# A nanobody against a bacterial 3-hydroxyacyl-ACP dehydratase

Target, a bacterial 3-hydroxyacyl-ACP dehydratase: MSILIEEVSLAAVTNVTIDEKGRHSRTFRFPAGFVGFGGHFPDQAILPGVVQLVAAQNVAQNGPAADKVLKRVENAKFLLRIGPKEDVCVSCRFSQKGNETVAETRVECNRGVAALFNLVYSTGSEES

Starting nanobody (VHH): QVQLQESGGGLVQPGGSLRLSCAASGSPLSNYMNGWYRQPPGKQREWVATISTNGSISYADSVKGRFAISRDNAKNTVYLQMNDLKPEDTAVYYCNAARGDDFSWGQGTQVTVSS

This is the structural model for those sequences.
């Protein structure tokens, strides 16, 4: 997991920026040799959903979810396959629902929305 | 609906301090997620700090330990105390208020850190 987190961070090609509607976004580009590619389709590598979740956490940590604990992922939908060397824009819109900070996440490629999910964060104190 | 006015920017030497204010009218800021953002010269806007509706606070790594966000609900104002300022902190600073589709940005206040 820590190797994957580092490798995803290294795949970022922009800093996190904020648009006019308050979305925090970052563009990633995963090289063909990226650690997350593999399996029995060497000429058709597909970016795993877990990598997209790690990329989303990278973006969310540069926003209201910083220093908070990821509690769960909700409403995940994976709609398009993403290959190596594609620009992958990951963006989060944040809201606060009680003690939970929600990062509504969109993963986009040049063909449209590739994934949607919510990352739900809280402080560590709700665990008890 | 909520209108925001930043103040407190200026020219300061490295290592100095400034306190930014963001005064709101039209609605109570306590109903909004409030943030400070900045746009350095030639760069896109980046996140600095947030105070949420429940009072929880988050900071960008580049400012942790140097900046402090706070909100005074009685004055309907959010603040950014900036200490140990560096040339990299030079930017136009914006506050915002966000509640669902209800977004407001201030017009910005310039902070310049130069010797």
């Amino acid at each position: 997991m820590s190797i994957l987190i580092e490798e995803v961070s290294l795949a970022a090609v922009t800093n996190v920026t904020i648009d006019e509607k308050g979305r925090h976004s970052r563009t990633f580009r995963f090289p063909a040799g990226f650690v997350g590619f593999g399996g029995h389709f060497p000429d058709q590598a597909i970016l795993p959903g877990v990598v997209q979740l790690v990329a989303a956490q990278n973006v969310a940590q540069n926003g209201p979810a910083a220093d908070k604990v990821l509690k769960r992922v909700e409403n995940a939908k994976f709609l398009l396959r993403i290959g190596p060397k594609e620009d992958v824009c990951v963006s989060c819109r944040f809201s606060q629902k009680g003690n939970e900070t929600v990062a509504e996440t969109r993963v986009e490629c040049n063909r449209g929305v590739a994934a949607l999910f919510n990352l739900v964060y809280s402080t560590g104190s709700e665990e008890s | 609906q909520v209108q925001l006015q930043e103040s407190g920017g200026g020219l300061v030497q490295p290592g100095g301090s400034l306190r930014l204010s963001c005064a709101a009218s039209g609605s109570p800021l306590s109903n909004y997620m409030n943030g400070w953002y900045r746009q350095p010269p030639g760069k896109q806007r980046e996140w600095v700090a947030t105070i949420s509706t429940n009072g929880s606070i988050s900071y960008a790594d580049s400012v942790k330990g140097r900046f402090a966000i706070s909100r005074d609900n009685a004055k309907n104002t959010v603040y950014l105390q900036m200490n140990d300022l560096k040339p990299e902190d030079t930017a136009v600073y914006y506050c915002n208020a966000a509640r669902g589709d209800d977004f407001s940005w201030g017009q910005g206040t310039q902070v310049t850190v130069s010797s």

The site on the target includes the stretch from V16 to H24, helix residue N62 and the following loop G63–K68, strand residues R93, F94, Q96 and T101, and loop residues N99 and T123–S125. The nanobody's CDR2 faces the P64 loop and Q96, its CDR3 meets K21 and R93, and its framework lies against I18 and its neighbours. Numbering runs sequentially along each chain, with no antibody scheme.

Nothing here is measured in a lab: structures and outcomes alike are computed. Each variant is built on and compared with the template, the best design so far, which is initially the starting nanobody. All substitutions are in the binder.

## CDR2 against the target's P64 loop and Q96

T50L+S52W enlarges two CDR2 residues. T50 rests against target P64, while S52 lies against target Q96 and hydrogen-bonds to it. In simulations of the complex, this variant is predicted to bind far less favorably than the template. The model cannot place it reliably, so no new contacts can be read. Crowding near P64 is plausible, but either substitution could be responsible.

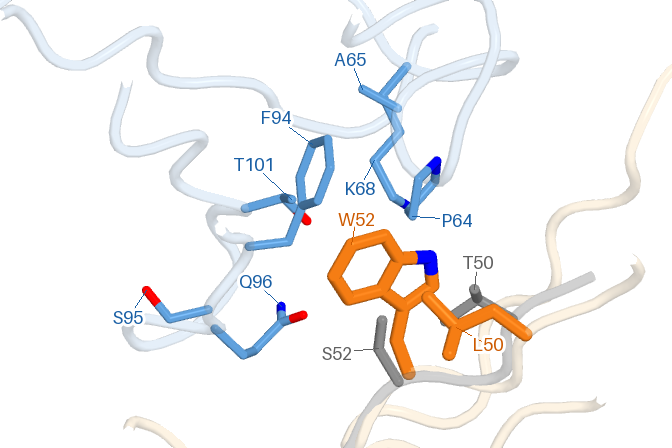
T50L+S52W near target P64, K68 and Q96, with old side chains in gray, new ones in orange and target residues in blue. Throughout, dashed lines are the polar contacts of just the one model drawn; a bond that most other predictions lack is treated as absent in the text.

N54Q+Y59W lengthens an amide that hydrogen-bonds to target N99 and enlarges an aromatic that only grazes target A66. The pair appears detrimental to predicted binding. Q54 lies against target G98 without the N99 bond, and W59 merely brushes target A66 and D67. Binder T53 gains contact with Q96, but the S52–Q96 bond goes, as do the contacts of binder R45 and W47 with target I18. The losses suggest a shift of the whole nanobody.

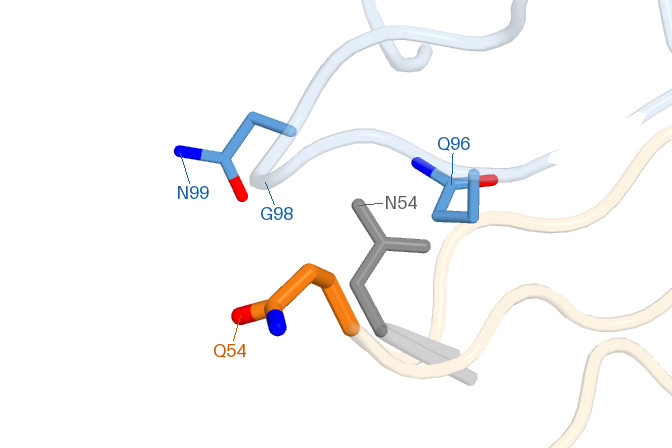
N54Q with target Q96, G98 and N99.

T50S+S52I removes a methyl group beside target P64 and replaces the hydroxyl that bonds to target Q96 with a branched hydrocarbon. Predicted binding goes down sharply. S50 still meets P64, and I52 touches target Q96 and T123 but cannot hydrogen-bond through its side chain. Target K68 switches its bond from binder S56 to S58, and binder W47 leaves target I18. The lost polar contact and the lost methyl may both matter.

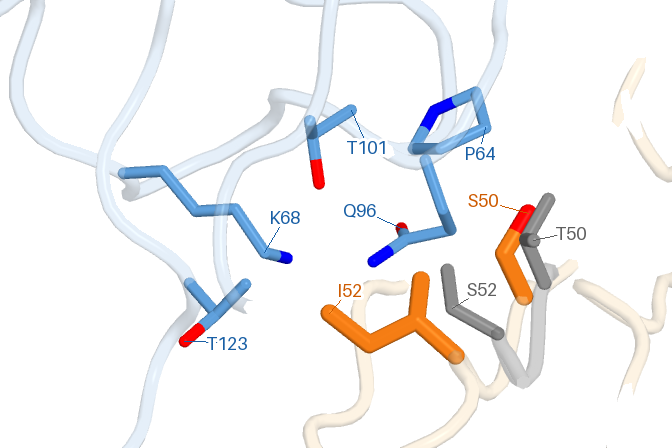
T50S+S52I with target P64, K68, Q96, T101 and T123.

S56T+S58N changes two serines facing the target's loop. S56 hydrogen-bonds to K68, while S58 sits against P64 and bonds to the backbone of P64 and A66. The computed verdict is a much impaired binder, with no dependable placement on the target. Both new residues can still form hydrogen bonds, so size or geometry may be the problem at one or both positions.

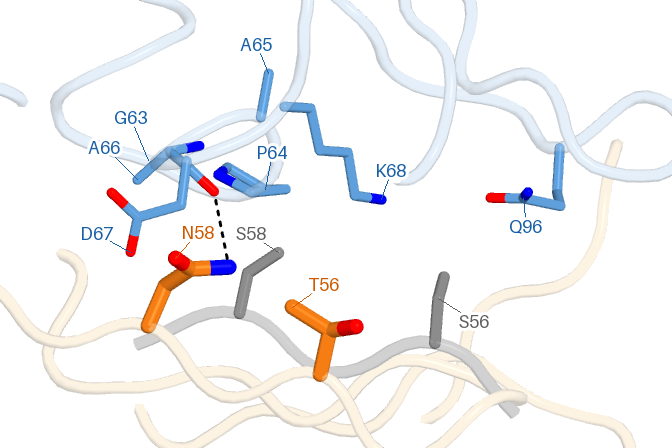
S56T+S58N with the target's G63–K68 loop and Q96.

T50F alone puts an aromatic ring where threonine touches target P64. Modelled with the target, the variant is seemingly a far weaker binder, and its position is uncertain. Aromatic rings often stack well on proline, but this spot probably lacks the room.

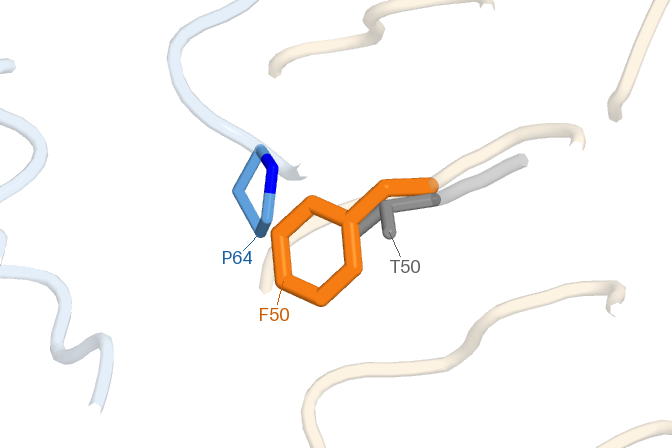
T50F with target P64.

## CDR2 and CDR3 around target N99, R93 and K21

N54R+D101T replaces the binder's hydrogen-bond partner for target N99 and the CDR3 aspartate that forms a salt bridge with target R93. From what the model says, the pair likely diminishes binding. R54 rests on target G98, and the new threonine hardly reaches R93. Binder S52 also loses target Q96, and W47 loses target I18. Both original polar pairings vanish together, so their costs cannot be separated.

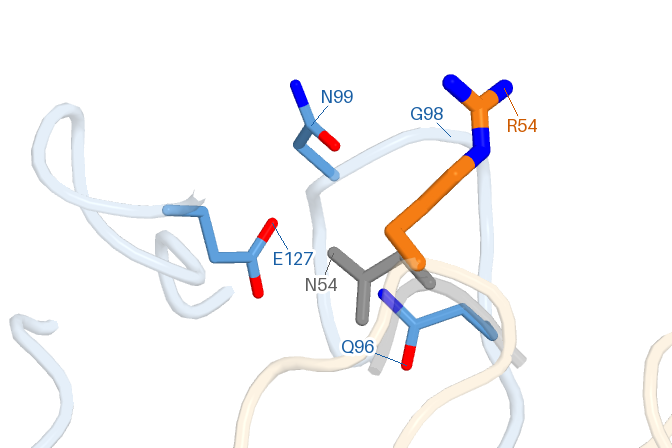
N54R with target Q96, G98, N99 and E127.

T50V+S58F makes two of the binder's contacts with target P64 hydrophobic, including the serine that bonds to the loop's backbone. The variant is predicted to bind much less favorably than the template, and no trustworthy arrangement emerges. Valine is close to threonine in size, whereas phenylalanine is far bulkier than serine. That makes S58F the likelier cause, though both substitutions remove a hydroxyl.

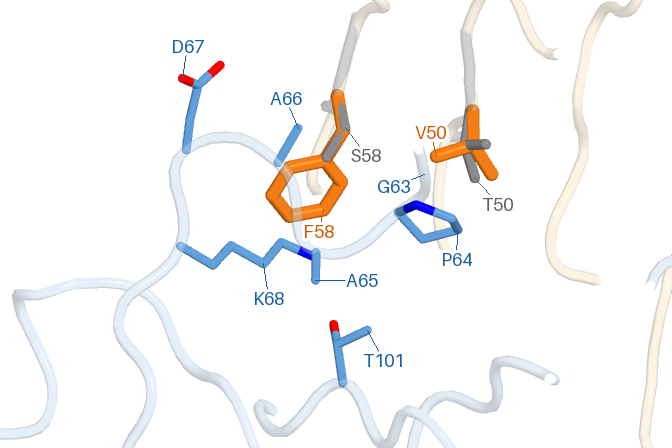
T50V+S58F laid onto the template's pose, with the target's G63–K68 loop and T101.

S58L+F103D changes that same serine along with the CDR3 phenylalanine that lies against target K21 and G22. The combination appears strongly detrimental to predicted binding, and the model settles on no clear complex. Leucine cannot reproduce the serine's side-chain hydrogen bonds, and aspartate gives up a nonpolar surface. Either loss might be enough.

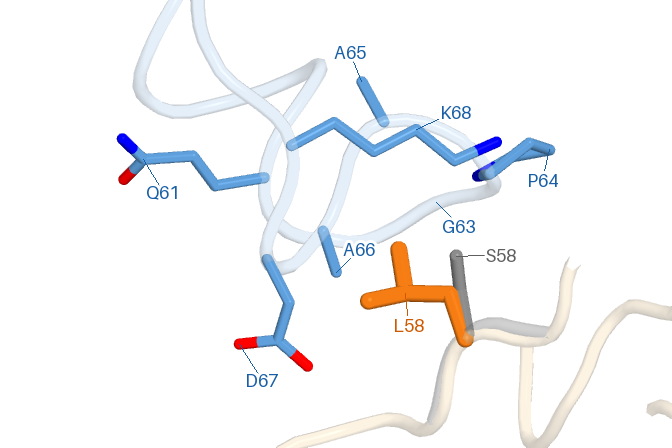
S58L laid onto the template's pose, with target Q61 and G63–K68.

S52K alone swaps the serine bonded to target Q96 for a long, positively charged residue. Predicted binding goes down. K52 hydrogen-bonds to the backbone of target P64 and touches target P64, Q96 and T101. Binder N54 gains a bond to target T123, and the backbone of binder I57 gains one to target K68, while binder M33 leaves target S95 and W47 leaves target I18. The new lysine sits close to K68, and repulsion between these like charges may outweigh the added bonds.

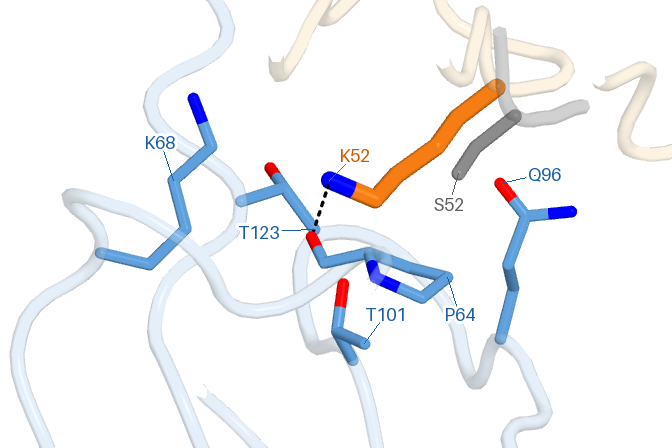
S52K with target P64, K68, Q96, T101 and T123.

## The CDR2 tip and the CDR3 contact with target K21

T53S+F103L trims a threonine that only skims target Q96 and the phenylalanine lying on target K21 and G22. The computed verdict is an improved binder, and this variant becomes the template. S53 remains at the fringe of Q96, while L103 keeps K21 and lets go of G22. The contacts do not explain the gain, and neither substitution can be credited alone.

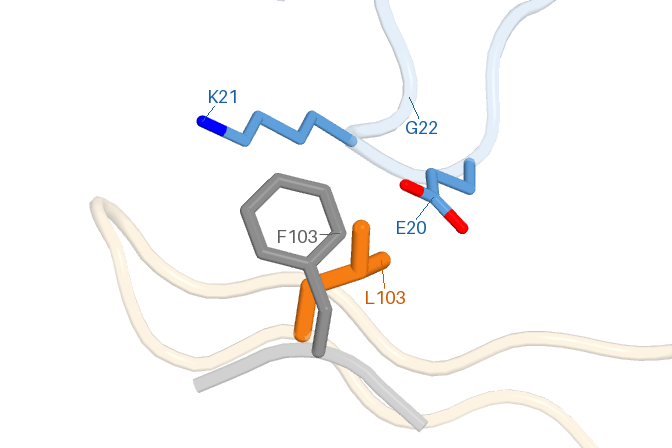
F103L with target E20, K21 and G22.

N54L replaces an asparagine that, in the new template, touches target Q96 and hydrogen-bonds to target N99. Modelled in the complex, the variant is seemingly a much weaker binder. L54 still touches N99 but cannot bond to it, and the binder's S52–Q96 and S56–K68 hydrogen bonds disappear too. Leucine is similar to asparagine in size, so the amide probably matters, perhaps by holding the neighbouring CDR2 residues in place.

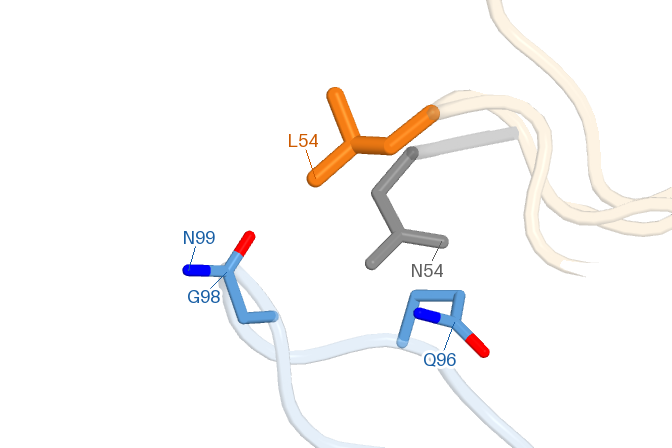
N54L with target Q96, G98 and N99.

L103E puts a negative charge where leucine rests against target K21. According to the model, it likely diminishes binding greatly, and no reliable pose is found. A glutamate beside a lysine might suggest a salt bridge, but this position seems to need nonpolar contact, perhaps with the lysine's carbon chain. The target's acidic D19 and E20 may add repulsion. This reading also fits the earlier variant containing F103D.

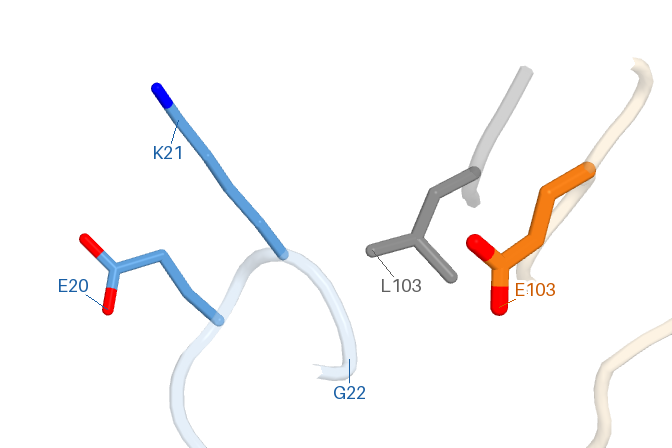
L103E with target E20, K21 and G22.

S53K lengthens and charges a residue that makes only glancing contact with target Q96. In simulations, the variant is predicted to bind less favorably than the template. K53 gets no closer to a firm contact, while binder M33 loses target S95 and S52 no longer lies snugly against Q96. The lysine seems to disturb its neighbours and add nothing in return.

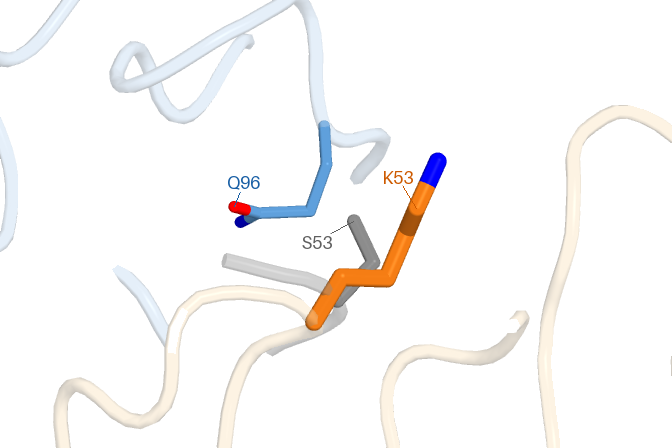
S53K with target Q96.

## CDR1 and CDR2 between target P64 and the Q96 strand

M33T+G100Y shortens the CDR1 methionine that spans target P64, F94, S95 and Q96, and adds a ring to a CDR3 glycine just within reach of target R93. The pair appears highly detrimental to predicted binding, leaving the nanobody's placement unresolved. Threonine probably cannot cover the methionine's patch, though replacing glycine could also distort CDR3.

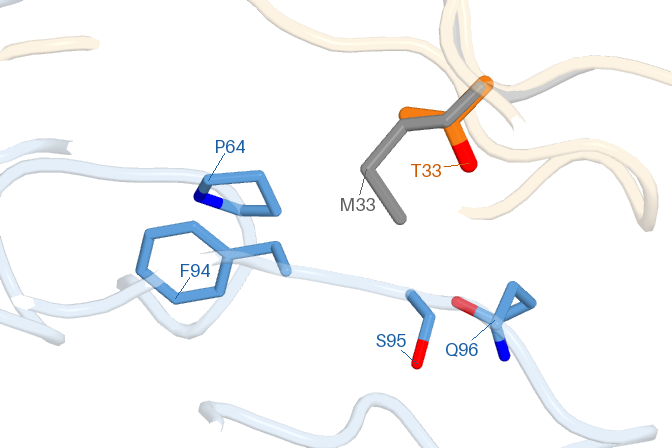
M33T laid onto the template's pose, with target P64, F94, S95 and Q96.

T50S+G100S makes small changes to the threonine on target P64 and the glycine near target R93. Predicted binding goes down. S50 keeps P64, and S100 finds no lasting partner. Binder M33 loses target F94, W47 loses target I18, and the S52–Q96 bond breaks. Both variants containing T50S fall behind, which hints that the methyl group helps, but each has a second substitution.

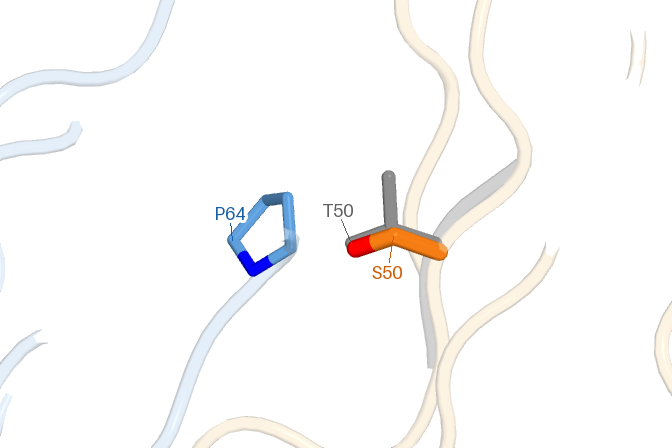
T50S with target P64.

M33S+N54Q shrinks the methionine lying across target P64 and F94–Q96 and extends the asparagine that touches target Q96 and bonds to N99. The computed verdict is a severely impaired binder, which the model cannot seat with confidence. Each change echoes an earlier unfavorable variant, and lost nonpolar contact and a misplaced amide could both contribute.

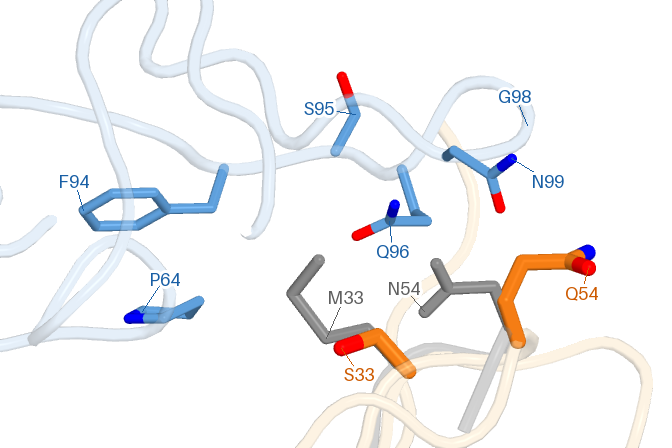
M33S+N54Q laid onto the template's pose, with target P64, F94–Q96, G98 and N99.

S52Y alone puts an aromatic ring with a hydroxyl in place of the serine that touches and bonds to target Q96. Modelled with the target, the variant is seemingly a stronger binder, and it becomes the template. Y52 hydrogen-bonds to the backbone of target P64 and lies against target P64, T101 and T123. Binder S53 takes over Q96, bonding through both backbone and side chain. Binder Y37 gains target H24, while M33 loses target S95 and W47 loses target I18.

Tyrosine reaches the same backbone as K52 did, probably without the penalty of a positive charge near target K68. Isoleucine cannot make that bond, and tryptophan appears only alongside T50L, so its result does not show that bulk at position 52 is harmful.

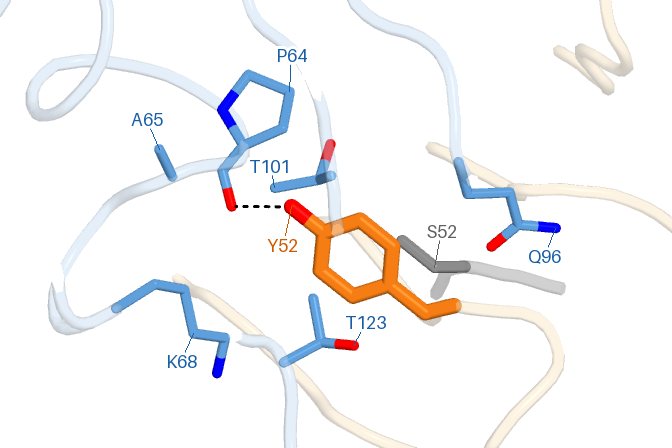
S52Y with target P64, K68, Q96, T101 and T123.

## The resulting interface

The best design carries S52Y+T53S+F103L: QVQLQESGGGLVQPGGSLRLSCAASGSPLSNYMNGWYRQPPGKQREWVATIYSNGSISYADSVKGRFAISRDNAKNTVYLQMNDLKPEDTAVYYCNAARGDDLSWGQGTQVTVSS

It is predicted to bind far better than the starting nanobody, and its modelled interface is confident.

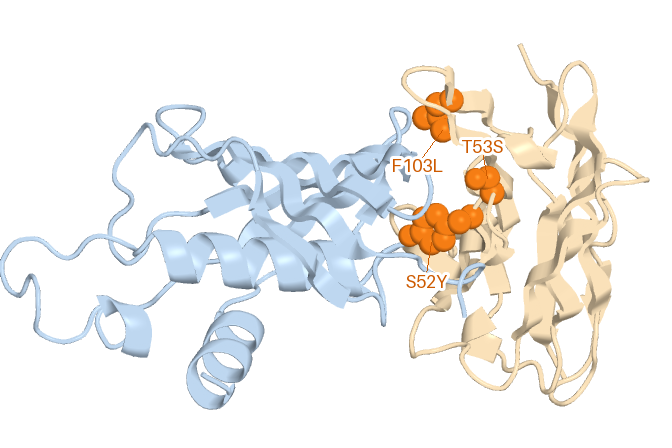
The whole final complex, with the target in pale blue, the binder in pale orange and the side chains that differ from the start as orange spheres.

The predictions favor a binder that surrounds target P64 with M33, W47, T50, Y52 and S58. Position 52 does best with tyrosine, long and uncharged, with a hydroxyl that reaches the target's backbone. Position 50 keeps its compact threonine, and an aromatic ring there is strongly disfavored. A long nonpolar side chain at 33 and serines at 56 and 58 look worth keeping, though that evidence comes only from paired substitutions.

At the CDR2 tip, the predictions favor small polar residues: S53 for target Q96, N54 for target N99 and T123, and S56 for target K68 and T123. In CDR3 they favor a nonpolar side chain at 103 against target K21, with binder D101 still paired to target R93 and glycine retained at 100.

The framework also contributes, although no variant tests it. Binder Y37, Q44, R45 and W105 hold the target's T17–H24 stretch, and binder K64 forms a salt bridge with target D67.

The changes to avoid, on these predictions, are lysine at 52 or 53, an acid at 103, a hydrophobic or longer residue at 54, and probably anything larger than serine at 58.